# Tuning a minibinder against an exonuclease domain-containing protein

The target was an exonuclease domain-containing protein, and the sequence used may represent a single domain of it. Its binding site consisted mostly of loops, which offered a mixture of aromatic rings and positively charged side chains.

Target sequence: MAKEILIIDIETTNFLKEGGSIVEVGMVALDLESGVTKIIFDSLCREKILTGRHREPPFGWIFKNSDLTVEEVREAPDFDSLRAEIQSIINAYPLGATAYNRSFDFDFLESRSLSFPKKLPCPMLLCTDICKIPSPYRYKDYKWPKVEEAWDYFFPDHPYDEKHRGADDALHEAKIVYELYKQGQFVV

Starting sequence of the 68-residue minibinder: MKKKYEGYSREEQVEVLMESYWELMLDIENGLNGMTFASVIKALRELAEDYGIDEPITEEYVEYLLNR

Structure prediction before any mutation:
Amino acid sequence: MAKEILIIDIETTNFLKEGGSIVEVGMVALDLESGVTKIIFDSLCREKILTGRHREPPFGWIFKNSDLTVEEVREAPDFDSLRAEIQSIINAYPLGATAYNRSFDFDFLESRSLSFPKKLPCPMLLCTDICKIPSPYRYKDYKWPKVEEAWDYFFPDHPYDEKHRGADDALHEAKIVYELYKQGQFVV
Amino acid sequence: MKKKYEGYSREEQVEVLMESYWELMLDIENGLNGMTFASVIKALRELAEDYGIDEPITEEYVEYLLNR
């Protein structure tokens, strides 16, 4: 039938190793034949009661850098109540799933007992050598591009200001993946 | 030639440091080249030297900024 893959984006309060919580999950289907994208899942979620500390970096970065509020997360469904639906969606895409900076999102989700039967390549790592954005750091030549930077490379006439919101980010990430796919750089 | 951040306020220079810290921690999360926290501190010192940030880049100061 349709050749579809899943593009996942999560939003968190911190890195996994620093005790971050997942606060939003977005999932987008990408049709590899047409390039059409559609939102499959879009939900805030709550893993623990957030404190005022999470309103500021480093523990509350998402609340300072997006329109998401601590109050909205407190009213969201428990992540545990969403897990089965999320896993069912992942399982419905046998061609596989990925995320922009895949290890970040997938490590978080796997730590919450989700599994990925087929993991597709990381678009961020593929974009690194394509975009060739000079690194400001001496130890590497090219920085890993932010979604906005990769987007500007592929779509310079259609600027995008990253909102750090799950489904919106996943839609833009899916369009980047499709460009990589058309160029033969993203192998399914 | 004027370094990129020499004209920035202290607050702006601290913001650059914290954004750079997060970028470098992503490199560690992805296991690039065996990077450690000491590698992050070294890279921040090099950034400060190369681009004109006048902040004391020590492990203690970075931890202070992360918890402020």

All structures and binding effects described here were computed, not measured.

In the starting model, the binder's first helix supplied most of the interface. Its Trp22, Met25 and Leu26 gathered around target Phe15, while its Ser20, Glu23, Leu24 and Asp27 met a target loop running from Pro136 to Trp144. The second helix reached the same loop, placing binder Glu46, Glu49 and Asp50 around target Arg138. Each round tested a pair of substitutions in the working design, meaning the best design up to that point.

## The charged and aromatic target loop

Round 1 tested Asp27Trp + Glu46Gln, which was predicted to bind far worse than the starting design. Binder Asp27 had hydrogen-bonded to target Tyr139, formed a salt bridge with Lys140 and rested against Trp144, while binder Glu46 had paired with target Arg138. The variant could not be placed reliably on the target, so its new contacts were unknown. Both substitutions removed negative charge facing a positive loop, a plausible reason for the decline.

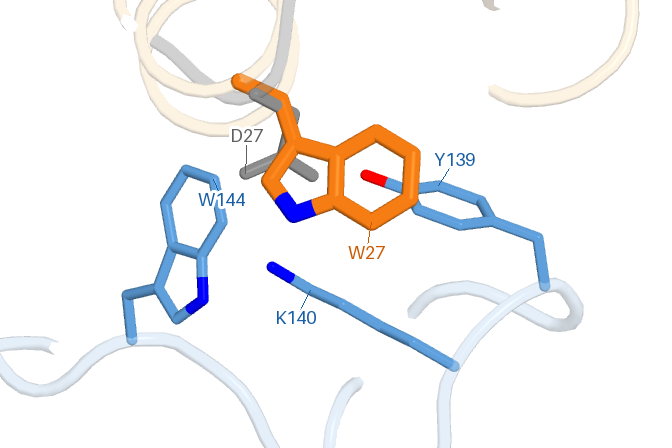
Binder Asp27Trp is overlaid on the earlier design's pose near target Tyr139, Lys140 and Trp144, with the old side chain gray, the new one orange and target residues blue. Each close-up shows one of several predicted models, with close polar atoms joined by dashes; the text follows the consensus of the predictions, so the two can differ.

Round 2 introduced Glu23Ser + Glu49Arg, and in silico affinity declined sharply relative to the working design. Binder Glu23 had made a hydrogen bond to target Tyr137 and a salt bridge to Lys143, and binder Glu49 had paired with target Arg138. No dependable bound structure emerged. Serine was probably too short to replace the glutamate, and arginine would have set a positive charge beside another.

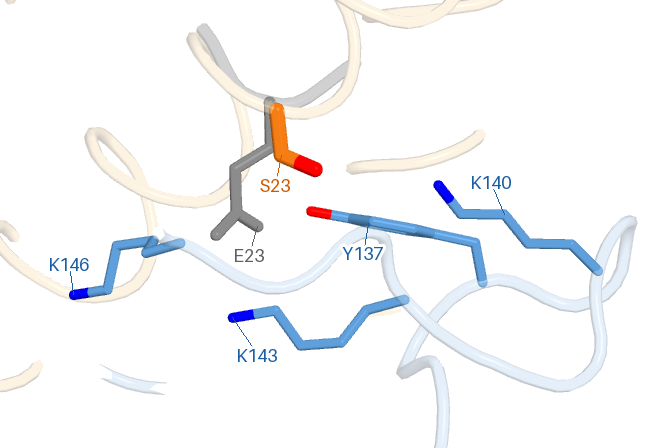
Binder Glu23Ser is shown with target Tyr137, Lys140, Lys143 and Lys146.

Under Leu24Asn + Leu66Phe, in round 3, predicted binding was severely impaired. Binder Leu24 had lain against target Tyr137 and Tyr139, whereas Leu66, in the binder's third helix, had no lasting contact with the target. The variant's position was uncertain. A polar asparagine would be expected to cover aromatic rings less well than leucine, although the added phenylalanine might also have disturbed the binder's fold.

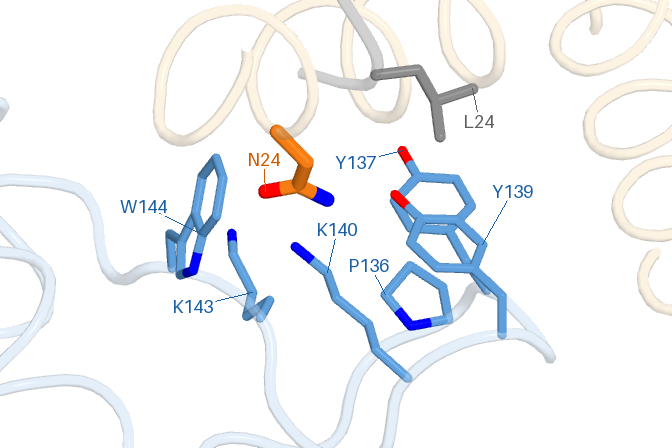
Binder Leu24Asn is overlaid on the earlier pose among target residues including Tyr137, Tyr139 and Trp144.

## The hydrophobic patch around target Met124 and Trp144

Round 4 brought Val14Ile + Leu26Val, and the prediction was that this variant bound far better. It became the working design. Binder position 14 made no consistent target contact with either side chain. Binder Leu26 had touched target Phe15, whereas Val26 also reached Met124 and Trp144. Nearby, binder Glu23 gained packing against target Tyr137 and Trp144 and a backbone hydrogen bond with Trp144, while binder Asn30 lost its contact with that tryptophan.

A smaller side chain can make broader contact if it lets its helix settle closer, and that may have happened here. Because the substitutions arrived together, however, a contribution from Ile14 could not be excluded.

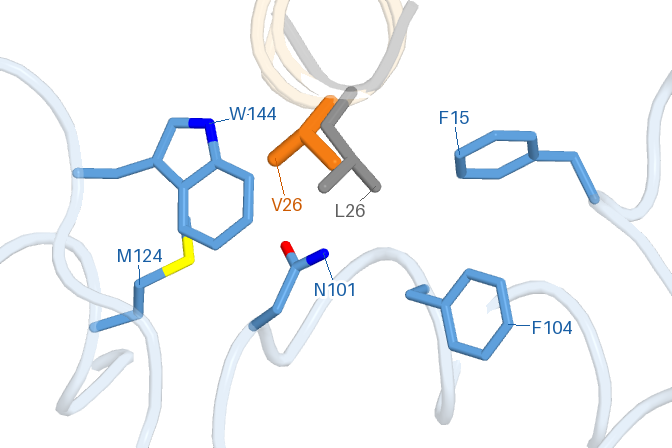
Binder Leu26Val is shown with target Phe15, Asn101, Phe104, Met124 and Trp144.

## The rings of target Pro136, Tyr137 and Tyr139

In round 5, Asn33Glu + Leu47Phe appeared favorable to modelled binding, and both were carried forward alongside Ile14 and Val26. Binder loop position 33 only grazed target Tyr139, before and after. Binder Leu47 had contacted target Tyr137 in the working design, and Phe47 covered Pro136 as well. A flat aromatic face suits proline and tyrosine rings, which could explain the gain, though the added negative charge of Glu33 might also have helped near this positive loop.

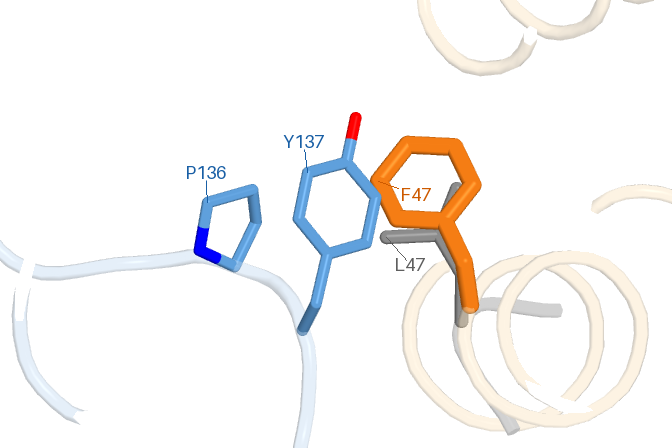
Binder Leu47Phe is shown with target Pro136 and Tyr137.

Round 6 tested Ala43Trp + Tyr51Arg, which was computed to bind much worse than the working design. Binder Ala43 had sat against target Tyr139, and binder Tyr51 against target Pro136. With no trustworthy model of the new complex, the cause remained a matter of inference. Tryptophan may have overfilled the alanine's space, and arginine traded a ring for a positive charge near an already positive loop.

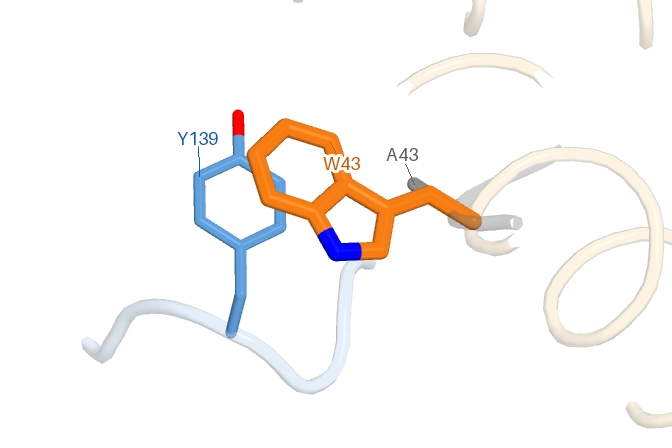
Binder Ala43Trp is overlaid on the earlier pose beside target Tyr139.

With Ser20Ala + Pro56Ala, in round 7, in silico affinity was on par with the working design, which was kept unchanged. Binder Ala20 still touched target Tyr137 but lacked the serine's hydrogen bond to it. Binder position 56 had no regular target contact in either form, and a salt bridge appeared between binder Arg68 and target Glu18. The serine's hydrogen bond therefore seemed dispensable, unless other changes had offset its loss.

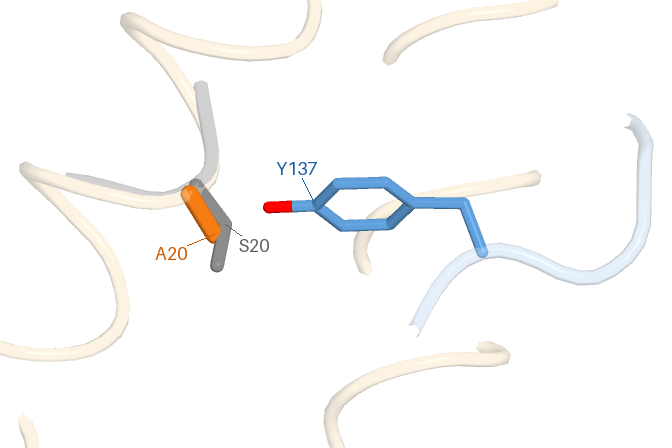
Binder Ser20Ala is shown beside target Tyr137.

## The end of the first helix and its neighbors

Under round 8's Val26Leu + Tyr51Glu, predicted binding was strongly impaired. In the working design, binder Val26 lay against target Met124 and Trp144, but leucine kept only Trp144. Binder Glu51 gave up the tyrosine's contact with target Pro136. Binder Glu23 also lost its packing and backbone hydrogen bond with target Trp144, and binder Glu29 lost its salt bridge to target Lys17. New packing of binder Asp27 against target Tyr139 and Trp144 apparently did not compensate.

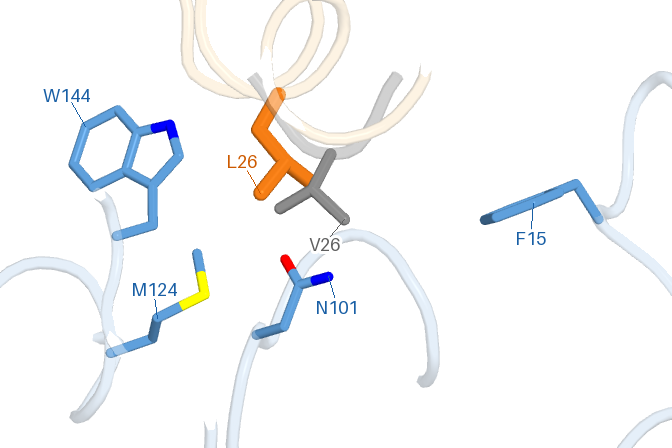
Binder Val26Leu is shown with target Phe15, Asn101, Met124 and Trp144.

Round 9 brought Val26Met + Glu46Gln, and the computed verdict was much weaker binding. Binder Met26 touched target Phe15 and Phe104 instead of Met124 and Trp144. Binder Gln46 stayed against target Arg138 but, being neutral, could not form a salt bridge. The bridges from binder Glu23 to target Lys143 and from binder Glu49 to target Arg138 also disappeared. The redirected packing, the lost charge pairing or both could have been responsible.

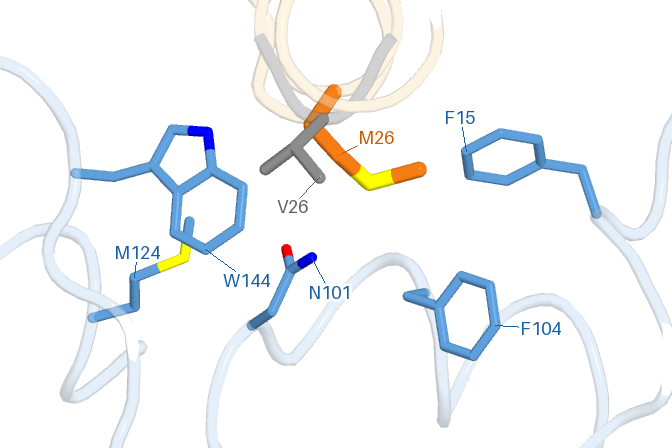
Binder Val26Met is shown with target Phe15, Asn101, Phe104, Met124 and Trp144.

In round 10, Glu29Gln + Leu32Val seemed inconsequential for predicted binding, and the pair was not retained. Binder Glu29 had formed a salt bridge with target Lys17 but also sat near the like charge of target Asp107. Gln29 instead hydrogen-bonded to the backbone of target Ser103 and leaned on Ser103 and Phe104. Losing an attraction while shedding a repulsion and finding new partners may have been an even trade. Binder position 32 stayed peripheral, brushing target Lys140 as leucine and Tyr139 as valine.

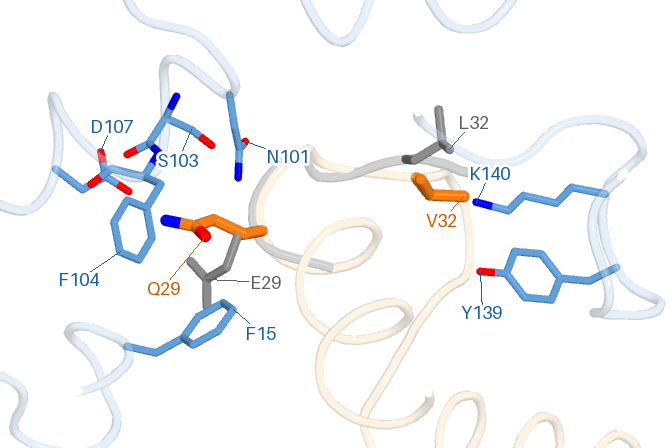
Binder Glu29Gln + Leu32Val is shown with target residues including Ser103, Phe104, Asp107, Tyr139 and Lys140.

## The center of the interface and the second helix

Round 11 tested Glu23Trp + Asp27Leu, which was predicted to bind far worse than the working design. Between them, these binder acids had hydrogen-bonded to target Tyr137 and Tyr139 and paired with Lys143 and Lys140. The variant had no well-defined placement. Neither replacement could supply a salt bridge, suggesting that hydrophobic bulk was a poor exchange for a carboxylate here, even beside aromatic rings.

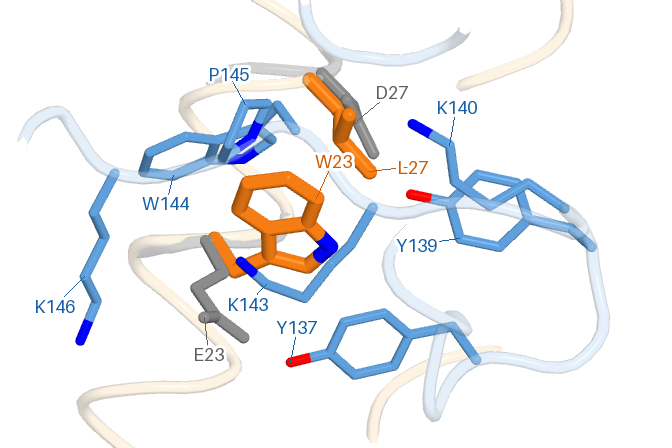
Binder Glu23Trp + Asp27Leu is overlaid on the earlier pose near target residues including Tyr137, Tyr139, Lys140, Lys143 and Trp144.

With Val26Glu + Asn30Gln, in round 12, in silico affinity fell far below that of the working design. Binder Val26 had met the nonpolar surfaces of target Met124 and Trp144, and binder Asn30 had hydrogen-bonded to target Asn101 and Ser103 while touching Leu125. The new contacts could not be established. Burying a charge at position 26 would probably be costly, and glutamine's extra carbon may have pushed the amide past its partners.

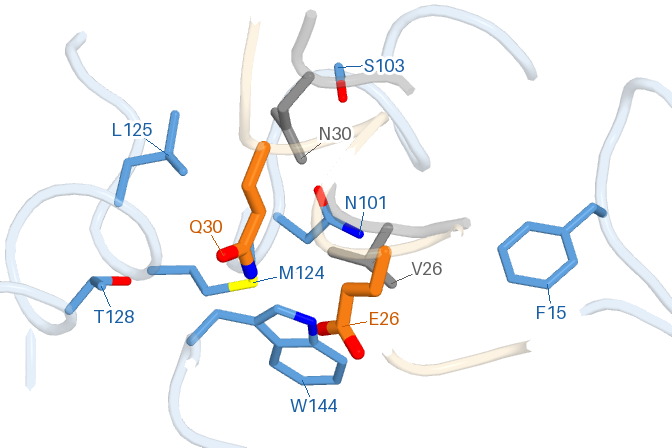
Binder Val26Glu + Asn30Gln is overlaid on the earlier pose near target residues including Asn101, Ser103, Met124, Leu125 and Trp144.

Under Val26Ile + Ala43Leu, in round 13, modelled binding was greatly impaired. Binder Ile26 kept target Met124 and Trp144 and added Phe15, while binder Leu43 still met target Tyr139, so the local contacts did not explain the result. Elsewhere, salt bridges were lost between binder Glu23 and target Lys143 and between binder Glu29 and target Lys17. Extra bulk at either substituted position may have shifted the binder enough to separate them.

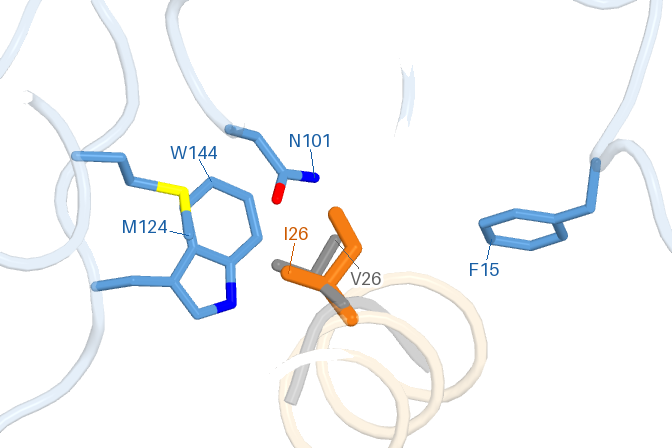
Binder Val26Ile is shown with target Phe15, Asn101, Met124 and Trp144.

Round 14 brought Val26Leu + Ala48Gly, and the upshot was far weaker predicted binding. As in round 8, binder Leu26 lost target Met124, binder Glu23 lost its hold on target Trp144, and binder Glu29 lost its salt bridge to target Lys17. Binder Asp27 again gained packing on the target loop, this time joined by binder Asn30 on Trp144. The same losses with a different partner substitution pointed toward leucine. Still, although binder position 48 made no persistent target contact, glycine could have loosened the second helix.

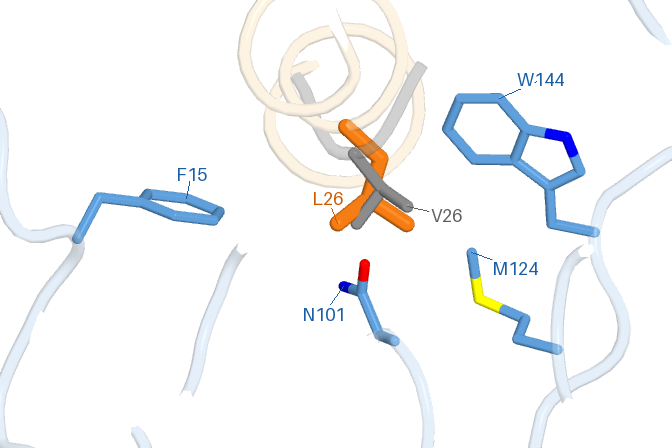
Binder Val26Leu is shown among target Phe15, Asn101, Met124 and Trp144.

In round 15, Leu24Tyr + Asp27Phe appeared highly unfavorable to computed binding. Binder Leu24 had fitted against target Tyr137 and Tyr139, and binder Asp27 had engaged target Tyr139 and Lys140. No reliable arrangement was found for the variant. The larger rings may have crowded the loop, and phenylalanine could replace neither the aspartate's hydrogen bond nor its charge.

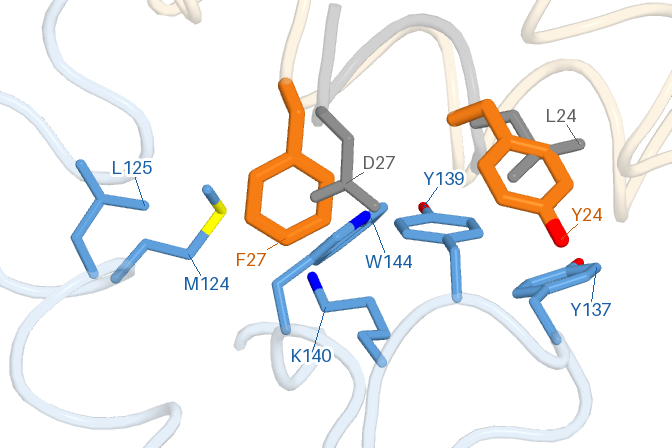
Binder Leu24Tyr + Asp27Phe is overlaid on the earlier pose near target Met124, Leu125, Tyr137, Tyr139, Lys140 and Trp144.

Round 16 tested Ala43Lys + Asp50Thr, which was predicted to bind much worse than the working design. Binder Lys43 still touched target Tyr139, but binder Thr50 lost the aspartate's salt bridge to target Arg138. That arginine also lost its bridge with binder Glu49 and its packing with binder Glu46, and binder Glu29 no longer paired with target Lys17. A new hydrogen bond from binder Tyr51 to the target Pro136 backbone, and packing of binder Asp27 against target Tyr139, did not make up the difference. Both substitutions made the second helix less negative, which probably suited this loop poorly.

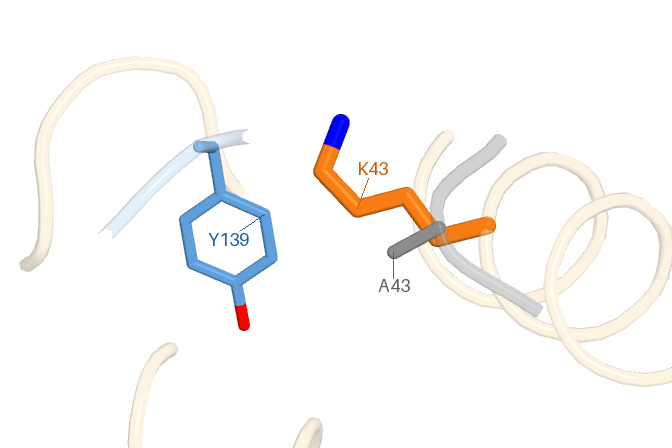
Binder Ala43Lys is shown beside target Tyr139.

## The whole interface

The best design overall came from round 5 and carried Val14Ile + Leu26Val + Asn33Glu + Leu47Phe. It was predicted to bind far better than the starting design, with a confidently modelled interface.

Final sequence: MKKKYEGYSREEQIEVLMESYWELMVDIENGLEGMTFASVIKALREFAEDYGIDEPITEEYVEYLLNR

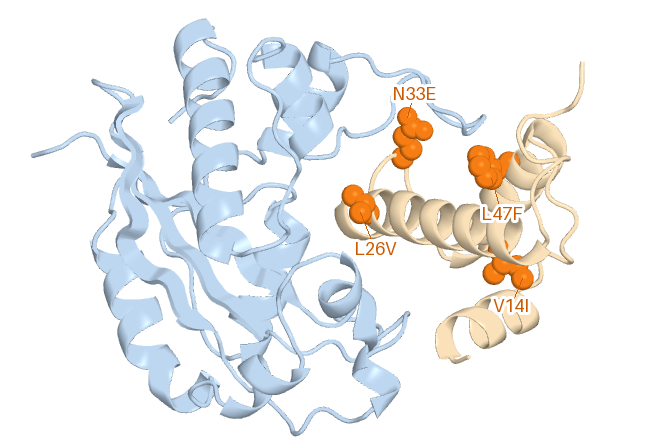
The whole final complex is shown with the target pale blue, the binder pale orange and the side chains that differ from the start as orange spheres.

The predictions favored a binder that met the target's positive loop with acids: Glu23 for target Tyr137 and Lys143, Asp27 for target Tyr139 and Lys140, and Glu46, Glu49 and Asp50 for target Arg138. They also favored closely fitted packing, with binder Val26 on target Met124 and Trp144, binder Leu24 against the loop's tyrosines, a small binder Ala43 at target Tyr139, and the rings of binder Phe47 and Tyr51 at target Pro136. Binder Asn30 supplied a short amide for target Asn101 and Ser103, while binder positions 20, 29, 32 and 56 tolerated the substitutions tried.

Because substitutions came in pairs, each single-position preference remained an inference. Taken together, the predictions argued against removing the acids at binder positions 23, 27, 46, 49 and 50, adding positive charge to the second helix, making position 24 polar or enlarging position 43. At position 26 they favored compact valine, since every variant with a larger side chain there, even isoleucine, was predicted to bind far worse.